# Shaping a minibinder for a deazaflavin-dependent oxidoreductase

The target is a nitroreductase family deazaflavin-dependent oxidoreductase from Chloroflexus.

Target sequence: MRMFRRVRLLIARLSATRFGAWFVRTCIQPLDRLLLWLTGGRIGVVSLFYPTLILITTGARSGTQRRTPLIFLPDGNRIVLVASNFGRDRHPGWYYNLRANPQAQVNIYGHLFECRAREVSGIEYLELWERAVRYYPGFAVYAGRSGRTIPIVVLELNTPI

Starting binder sequence: PGLFSGLSKKEKEEALKIVKALLPIAIKLLKKTMKFDDSYGSKMEFLDYVNRKDRADNYGEPNPEAEKDDKLNLKLGAVLFIIVVAAQAAA

The two are predicted to dock like this:
């Protein structure tokens, strides 16, 4: 347990360097995409160290299915997503897709769930933001770079009994 | 662009040998990590695992199942890292 946390921290520090960012973009991301494609969303490179899912949305402009791999935080029967878009000044496409159609699916390690999205605000936002930054300090860096409040979206899972 | 520009043909061939040697190991570890037979009996049981793993990872709750999975993930991650580096060197 402690060794795995140290490995996560080392990966995060190395990924923040110029060389590490290049290595992730050039070498790791293509492999991550390939593994996710081959395994039906069960395994990618990032999922070995951080929980990831594939979010399946309806494109706001196209109306077609969009698949986006994302780091997530579990919260009981809810899933927490942070719309950081790497600190860019626009929200990510999947955020706009969910605003247009909040019905979606998530594939979590090969398990498909129907869900409905909602954006959080107020006290709930502050609590979830603190959890998110504790989990991945990079979100705080992204918030400092963007000229916008980073949205947090909660997915309410429709799990059959 | 090649991080390893300047390697000789022989050095690139050695890097390729490393990839070929490690690839079967990566496949075996990947199969173990994927749990192809979906040993969890229901989606609710799986979702409970995900939440328990989060508490272990981030709040220190004891979880032997998560520790076993973490060890497999570390092995696979290490093997994949070496394969990626060696494949870049061979290209």
């Amino acid at each position: 347990m402690r060794m795995f946390r140290r490995v996560r921290l080392l990966i995060a520090r190395l990924s923040a360097t110029r060389f590490g960012a290049w290595f992730v973009r050039t070498c790791i991301q293509p492999l991550d995409r390939l593994l996710l494609w081959l395994t039906g969303g069960r395994i990618g490179v990032v999922s070995l160290f951080y929980p990831t899912l594939i979010l399946i949305t309806t494109g706001a402009r196209s109306g077609t299915q969009r698949r986006t791999p994302l780091i997530f935080l579990p919260d009981g029967n809810r899933i927490v997503l942070v719309a950081s878009n790497f600190g860019r000044d626009r929200h990510p496409g999947w955020y706009y897709n969910l605003r247009a159609n909040p019905q979606a699916q998530v594939n979590i390690y090969g398990h498909l769930f129907e869900c409905r999205a909602r954006e959080v605000s107020g006290i709930e936002y502050l609590e979830l933001w603190e959890r998110a930054v504790r989990y991945y300090p990079g979100f705080a860096v992204y918030a400092g770079r963007s000229g916008r409040t980073i949205p947090i979206v909660v997915l309410e899972l429709n799990t059959p009994i | 662009p090649g991080l390893f520009s300047g390697l000789s043909k022989k050095e690139k061939e050695e890097a390729l040998k490393i990839v070929k040697a490690l690839l079967p190991i990566a496949i075996k570890l990947l199969k173990k990590t994927m749990k192809f037979d979906d040993s969890y009996g229901s989606k609710m049981e799986f979702l409970d695992y995900v939440n328990r793993k989060d508490r272990a990872d981030n709040y220190g709750e004891p979880n032997p199942e998560a520790e076993k999975d973490d060890k497999l993930n570390l092995k696979l991650g290490a093997v994949l890292f070496i394969i990626v580096v060696a494949a870049q060197a061979a290209a």

All structures and binding effects described here are computed predictions, not measurements.

## Helices 3 and 1 against the target's L48, F4 and I43

The first step is N73I, in the binder's helix 3, where the asparagine rests against the target's L48. In the prediction, N73I appears detrimental to binding, and the starting design remains the running best. The variant cannot be placed reliably on the target, so there are no contacts to explain the loss.

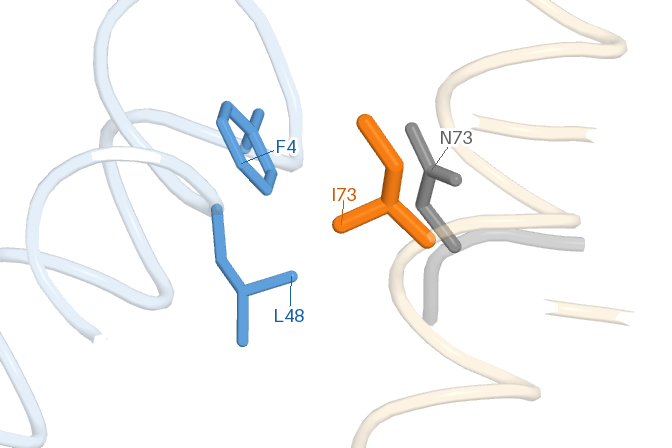
Binder replacement N73I beside target F4 and L48, with the old side chain in gray, the new one in orange and target residues in blue. The close-ups each come from a single predicted structure, whose polar contacts are dashed; some don't hold up in repeat predictions, and the text doesn't count them.

Next comes T33K+D70N. The binder's T33, in helix 1, touches target I43, and its D70, in helix 3, touches target F4. Predicted affinity increases relative to the running best, and both replacements are carried forward. Each keeps its partner, while binder D57 now meets target F4 and binder N58 gains a hydrogen bond to target R8. Removing a charge beside a phenyl ring may help, but neither replacement can be credited alone.

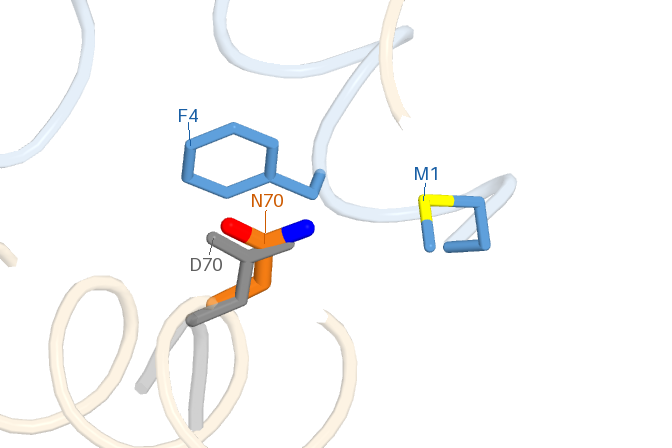
Binder replacement D70N with target M1 and F4.

D37L changes a helix 1 aspartate that only grazes the target's I43. There is reason to expect that it makes binding stronger, so it joins the running best. The leucine nestles against target R42, I43 and Y109. An isoleucine, an aromatic ring and an arginine's carbon stem offer a largely nonpolar surface, which probably suits leucine better than a short, charged side chain.

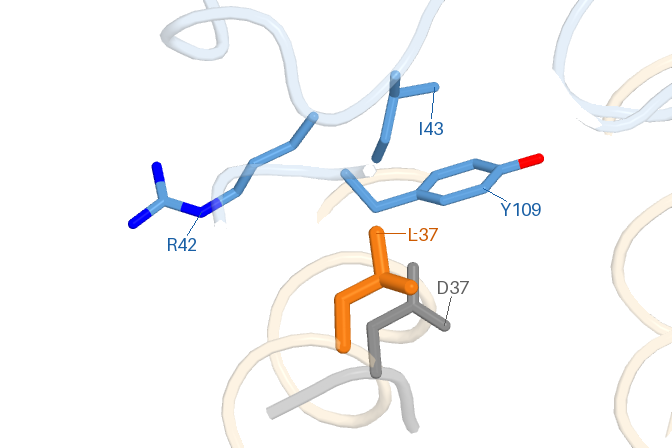
Binder replacement D37L with target R42, I43 and Y109.

## Around the target's N-terminal helix

K53T shortens a helix 2 lysine that brushes the target's F4. This variant is predicted to bind less favorably than the running best and is dropped. The threonine makes no lasting contact with the target, although binder K43 gains packing against target L112. The lysine's reach may matter, but so faint a contact hardly explains the result.

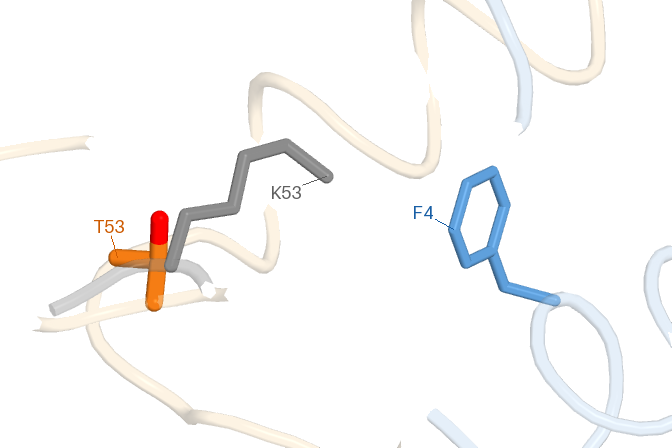
Binder replacement K53T with target F4.

P62E+N70L alters a binder loop proline with no regular target partner, along with the helix 3 asparagine lying against target F4. Computed binding is worse than that of the running best, so neither is kept. E62 stays clear of the target and L70 still meets F4. Binder L74 trades target V7 for F49, binder L37 loses target R42, and binder N73 loses a hydrogen bond to the backbone of target L48. The interface seems to shift, and either replacement could be responsible.

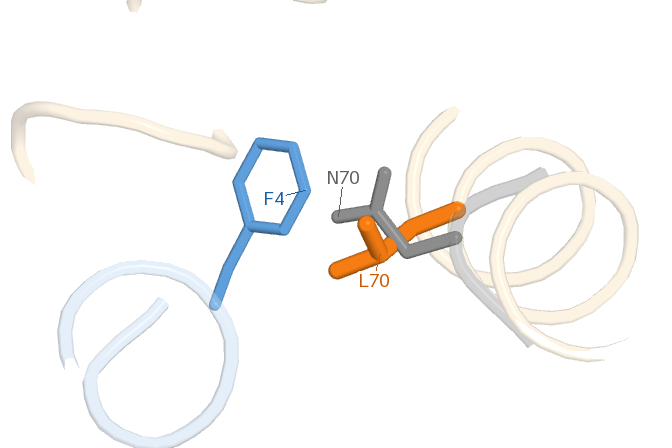
Binder replacement N70L with target F4.

N58W replaces a helix 2 asparagine that lies against target Y135 and hydrogen-bonds to target R8 and, through its own backbone, target R134. It appears inconsequential for predicted binding, and N58 stays. The tryptophan leans on R8 and Y135 without those hydrogen bonds. Binder D54 and D57 gain salt bridges to target R131 and R8 respectively, while binder K53 comes close to the like charge of R8. The gains and losses may cancel.

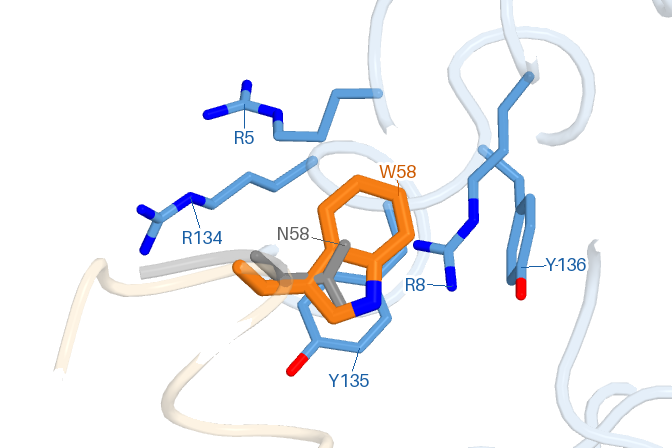
Binder replacement N58W with target R5, R8, R134, Y135 and Y136.

## The target's surface from R42 to L48

L37K puts a lysine where the binder's leucine meets target R42, I43 and Y109. With the running best as reference, predicted affinity decreases sharply, so the leucine is retained. The lysine reaches the same three residues. Elsewhere, binder V50 picks up target Y109, binder D54 forms a salt bridge with target R131, and binder N51 loses its packing against target G76. The likely problem is a positive charge on a nonpolar patch beside an arginine. Leucine outranks both aspartate and lysine here, which suggests a need for hydrophobic bulk.

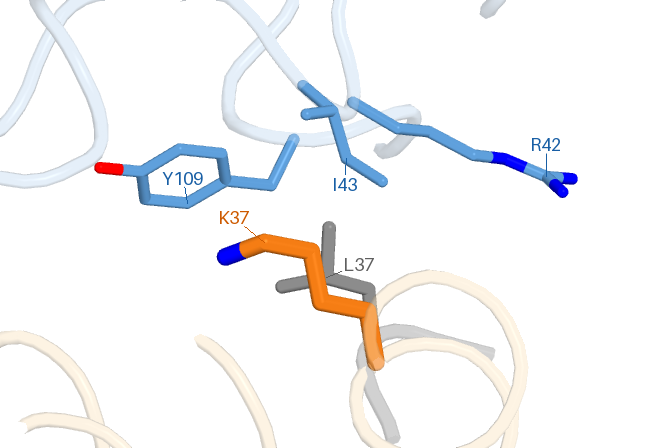
Binder replacement L37K with target R42, I43 and Y109.

N73L returns to the helix 3 asparagine, which in the running best both touches target L48 and hydrogen-bonds to its backbone. There is reason to expect weaker binding, and the replacement is set aside. The leucine contacts target F4 and L48, but its side chain cannot form that hydrogen bond. Since isoleucine also loses here, the position probably calls for a polar group.

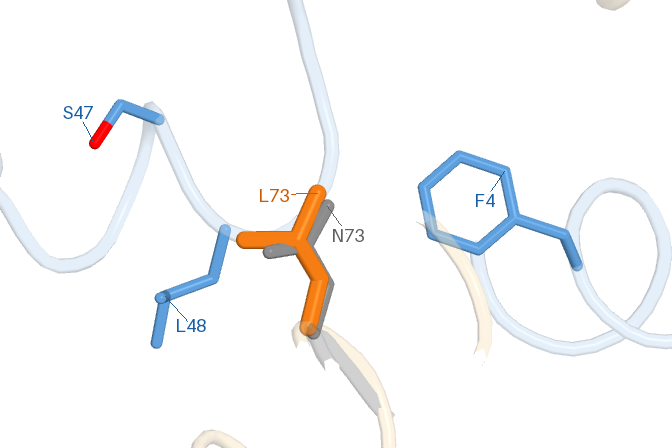
Binder replacement N73L with target F4, S47 and L48.

## The binder's N-terminal loop and helices 2 and 3

P1L+L74V changes the binder's first residue, which sits against target W22, and a helix 3 leucine touching target F4 and V7. Modelled binding is on par with that of the running best, which stays unchanged. L1 only skims W22, while V74 keeps both partners, suggesting that a smaller hydrophobic side chain can cover them.

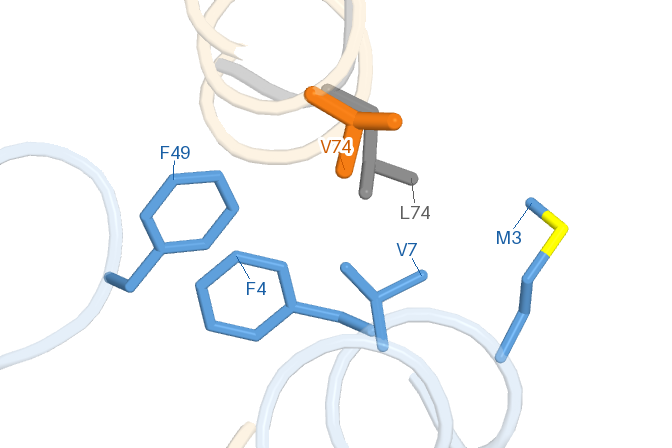
Binder replacement L74V with target M3, F4, V7 and F49.

In L3W+N51H, the binder's loop leucine starts against target F19, and its helix 2 asparagine touches target G76 and hydrogen-bonds to that residue's backbone. The pair appears to make no difference to predicted binding and is not adopted. W3 spans target F19 and W22, while H51 preserves the G76 interactions and adds target P74. The contacts do not explain why this extra coverage brings no benefit.

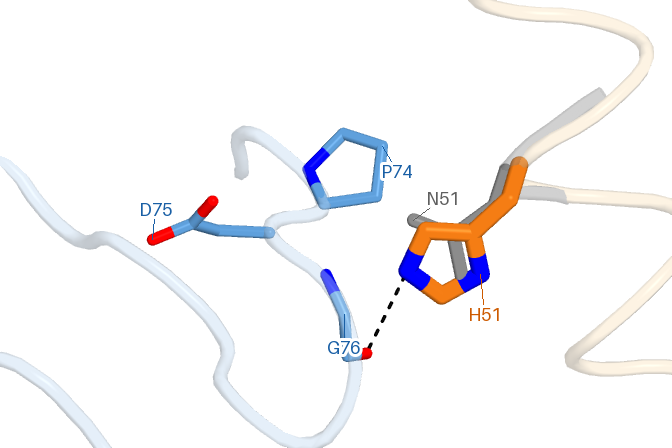
Binder replacement N51H with target P74, D75 and G76.

L3V shrinks the same binder leucine beside target F19. In simulations, the variant is predicted to bind as favorably as the running best, and L3 stays. The valine touches target W22 instead. With two aromatic rings close by, this loop position seems able to accommodate hydrophobic side chains of different sizes.

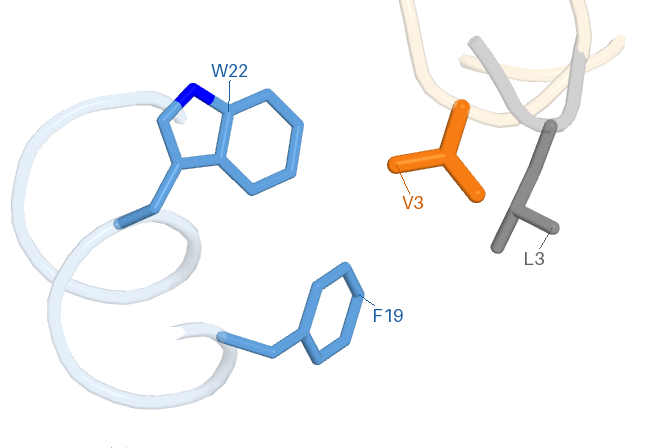
Binder replacement L3V with target F19 and W22.

## Around the target's L35

L74W+L76W enlarges two helix 3 leucines, the first touching target F4 and V7, the second target L48. Predicted affinity is maintained, and the running best keeps its leucines. W74 holds only V7, while W76 extends across target L35, I43 and L48. The backbone of binder L37 gains a hydrogen bond to target H111, but binder N73 loses its bond to L48, and binder K43 and F81 part from target H111 and F23 respectively. The added packing may be offset by these disturbances.

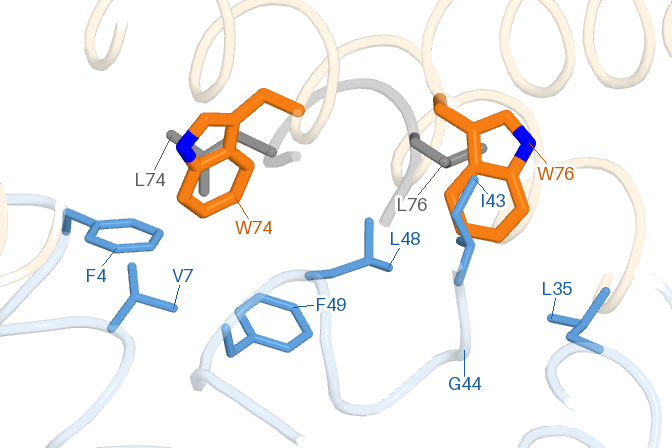
Binder replacements L74W+L76W with target residues including F4, V7, L35, I43 and L48.

L30M changes a helix 1 leucine that rests on target I43. It is expected to make binding stronger, and the variant becomes the running best. The methionine keeps I43 and also reaches target L35, which binder L80 now touches too. Binder D38 gains packing against target R42, and binder L37 gives up I43 while its backbone gains a hydrogen bond to target H111. Methionine's longer, unbranched chain plausibly bridges the two hydrophobic residues better than leucine can.

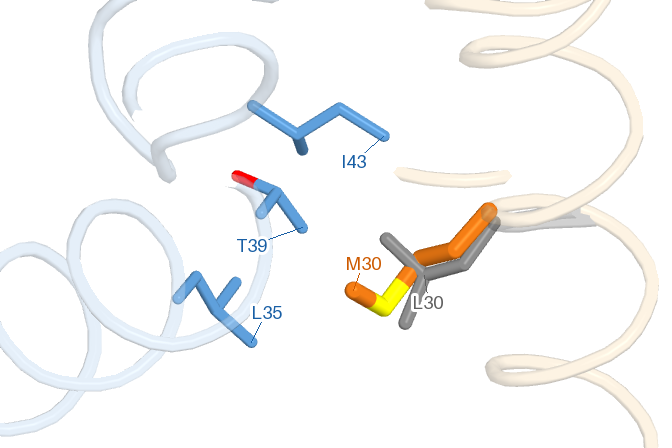
Binder replacement L30M with target L35, T39 and I43.

L80F+Q88W brings two aromatic rings into helix 3, where the leucine meets target L35 and the glutamine meets target C27. Computed binding is level with that of the running best, so neither is carried forward. F80 adds target I43 and L48, and W88 moves over to target W22 and F23. Helix 3 seems to tolerate the bulk without profiting from it.

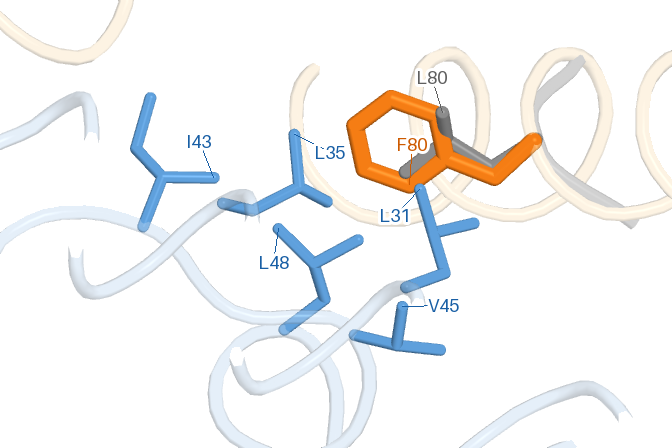
Binder replacement L80F with target L31, L35, I43, V45 and L48.

## The target's C-terminal tail

M44E places an acidic residue in helix 2, where the methionine touches target T159. In the prediction it appears inconsequential for binding, and M44 stays. The glutamate lies against target T159 and P160, while binder L3 and V85 pick up target W22 and F23 respectively. This spot may be exposed enough for the charge to remain in water.

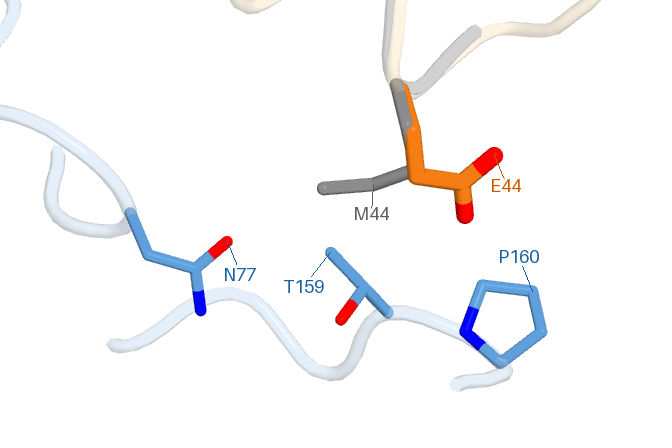
Binder replacement M44E with target N77, T159 and P160.

## The interface as a whole

The best design of the series carries L30M+T33K+D37L+D70N and is predicted to bind far better than the starting design.

Its sequence: PGLFSGLSKKEKEEALKIVKALLPIAIKLMKKKMKFLDSYGSKMEFLDYVNRKDRADNYGEPNPEAEKDNKLNLKLGAVLFIIVVAAQAAA

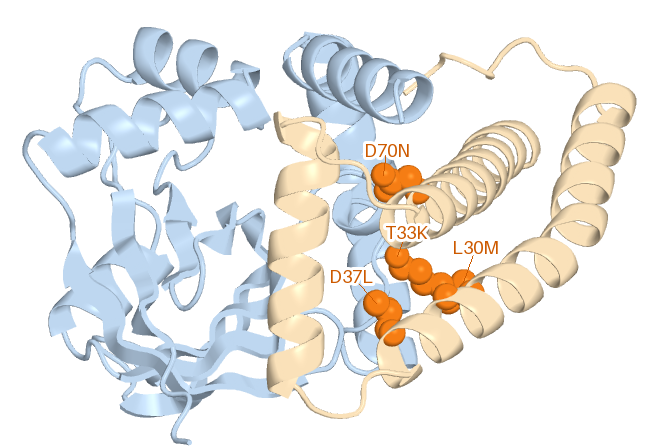
The whole complex, with the target in pale blue, the binder in pale orange and side chains that differ from the start as orange spheres.

The clearest predicted gains lie in helix 1. The predictions favor a flexible hydrophobic side chain at binder position 30, spanning target L35 and I43, and leucine at 37, against target R42 and Y109. They also favor K33 and N70 in the binder, though only as a pair.

In helix 2, binder F46, L47 and V50 cover a target surface that includes I108, F113 and F72, while binder K43 and N51 hydrogen-bond to the target's backbone, although no step isolates their contributions. In helix 3, the predictions favor asparagine at 73, where it can bond to the backbone of target L48.

The choices to avoid, by these predictions, are a charge at binder position 37, especially lysine, an aliphatic side chain at 73, threonine in place of K53, and the combination P62E+N70L. Larger aromatic residues at binder positions 3, 58, 74, 76, 80 and 88 are tolerated in the variants tried but bring no computed gain. The modelled target rewards well-placed nonpolar contacts more than sheer size.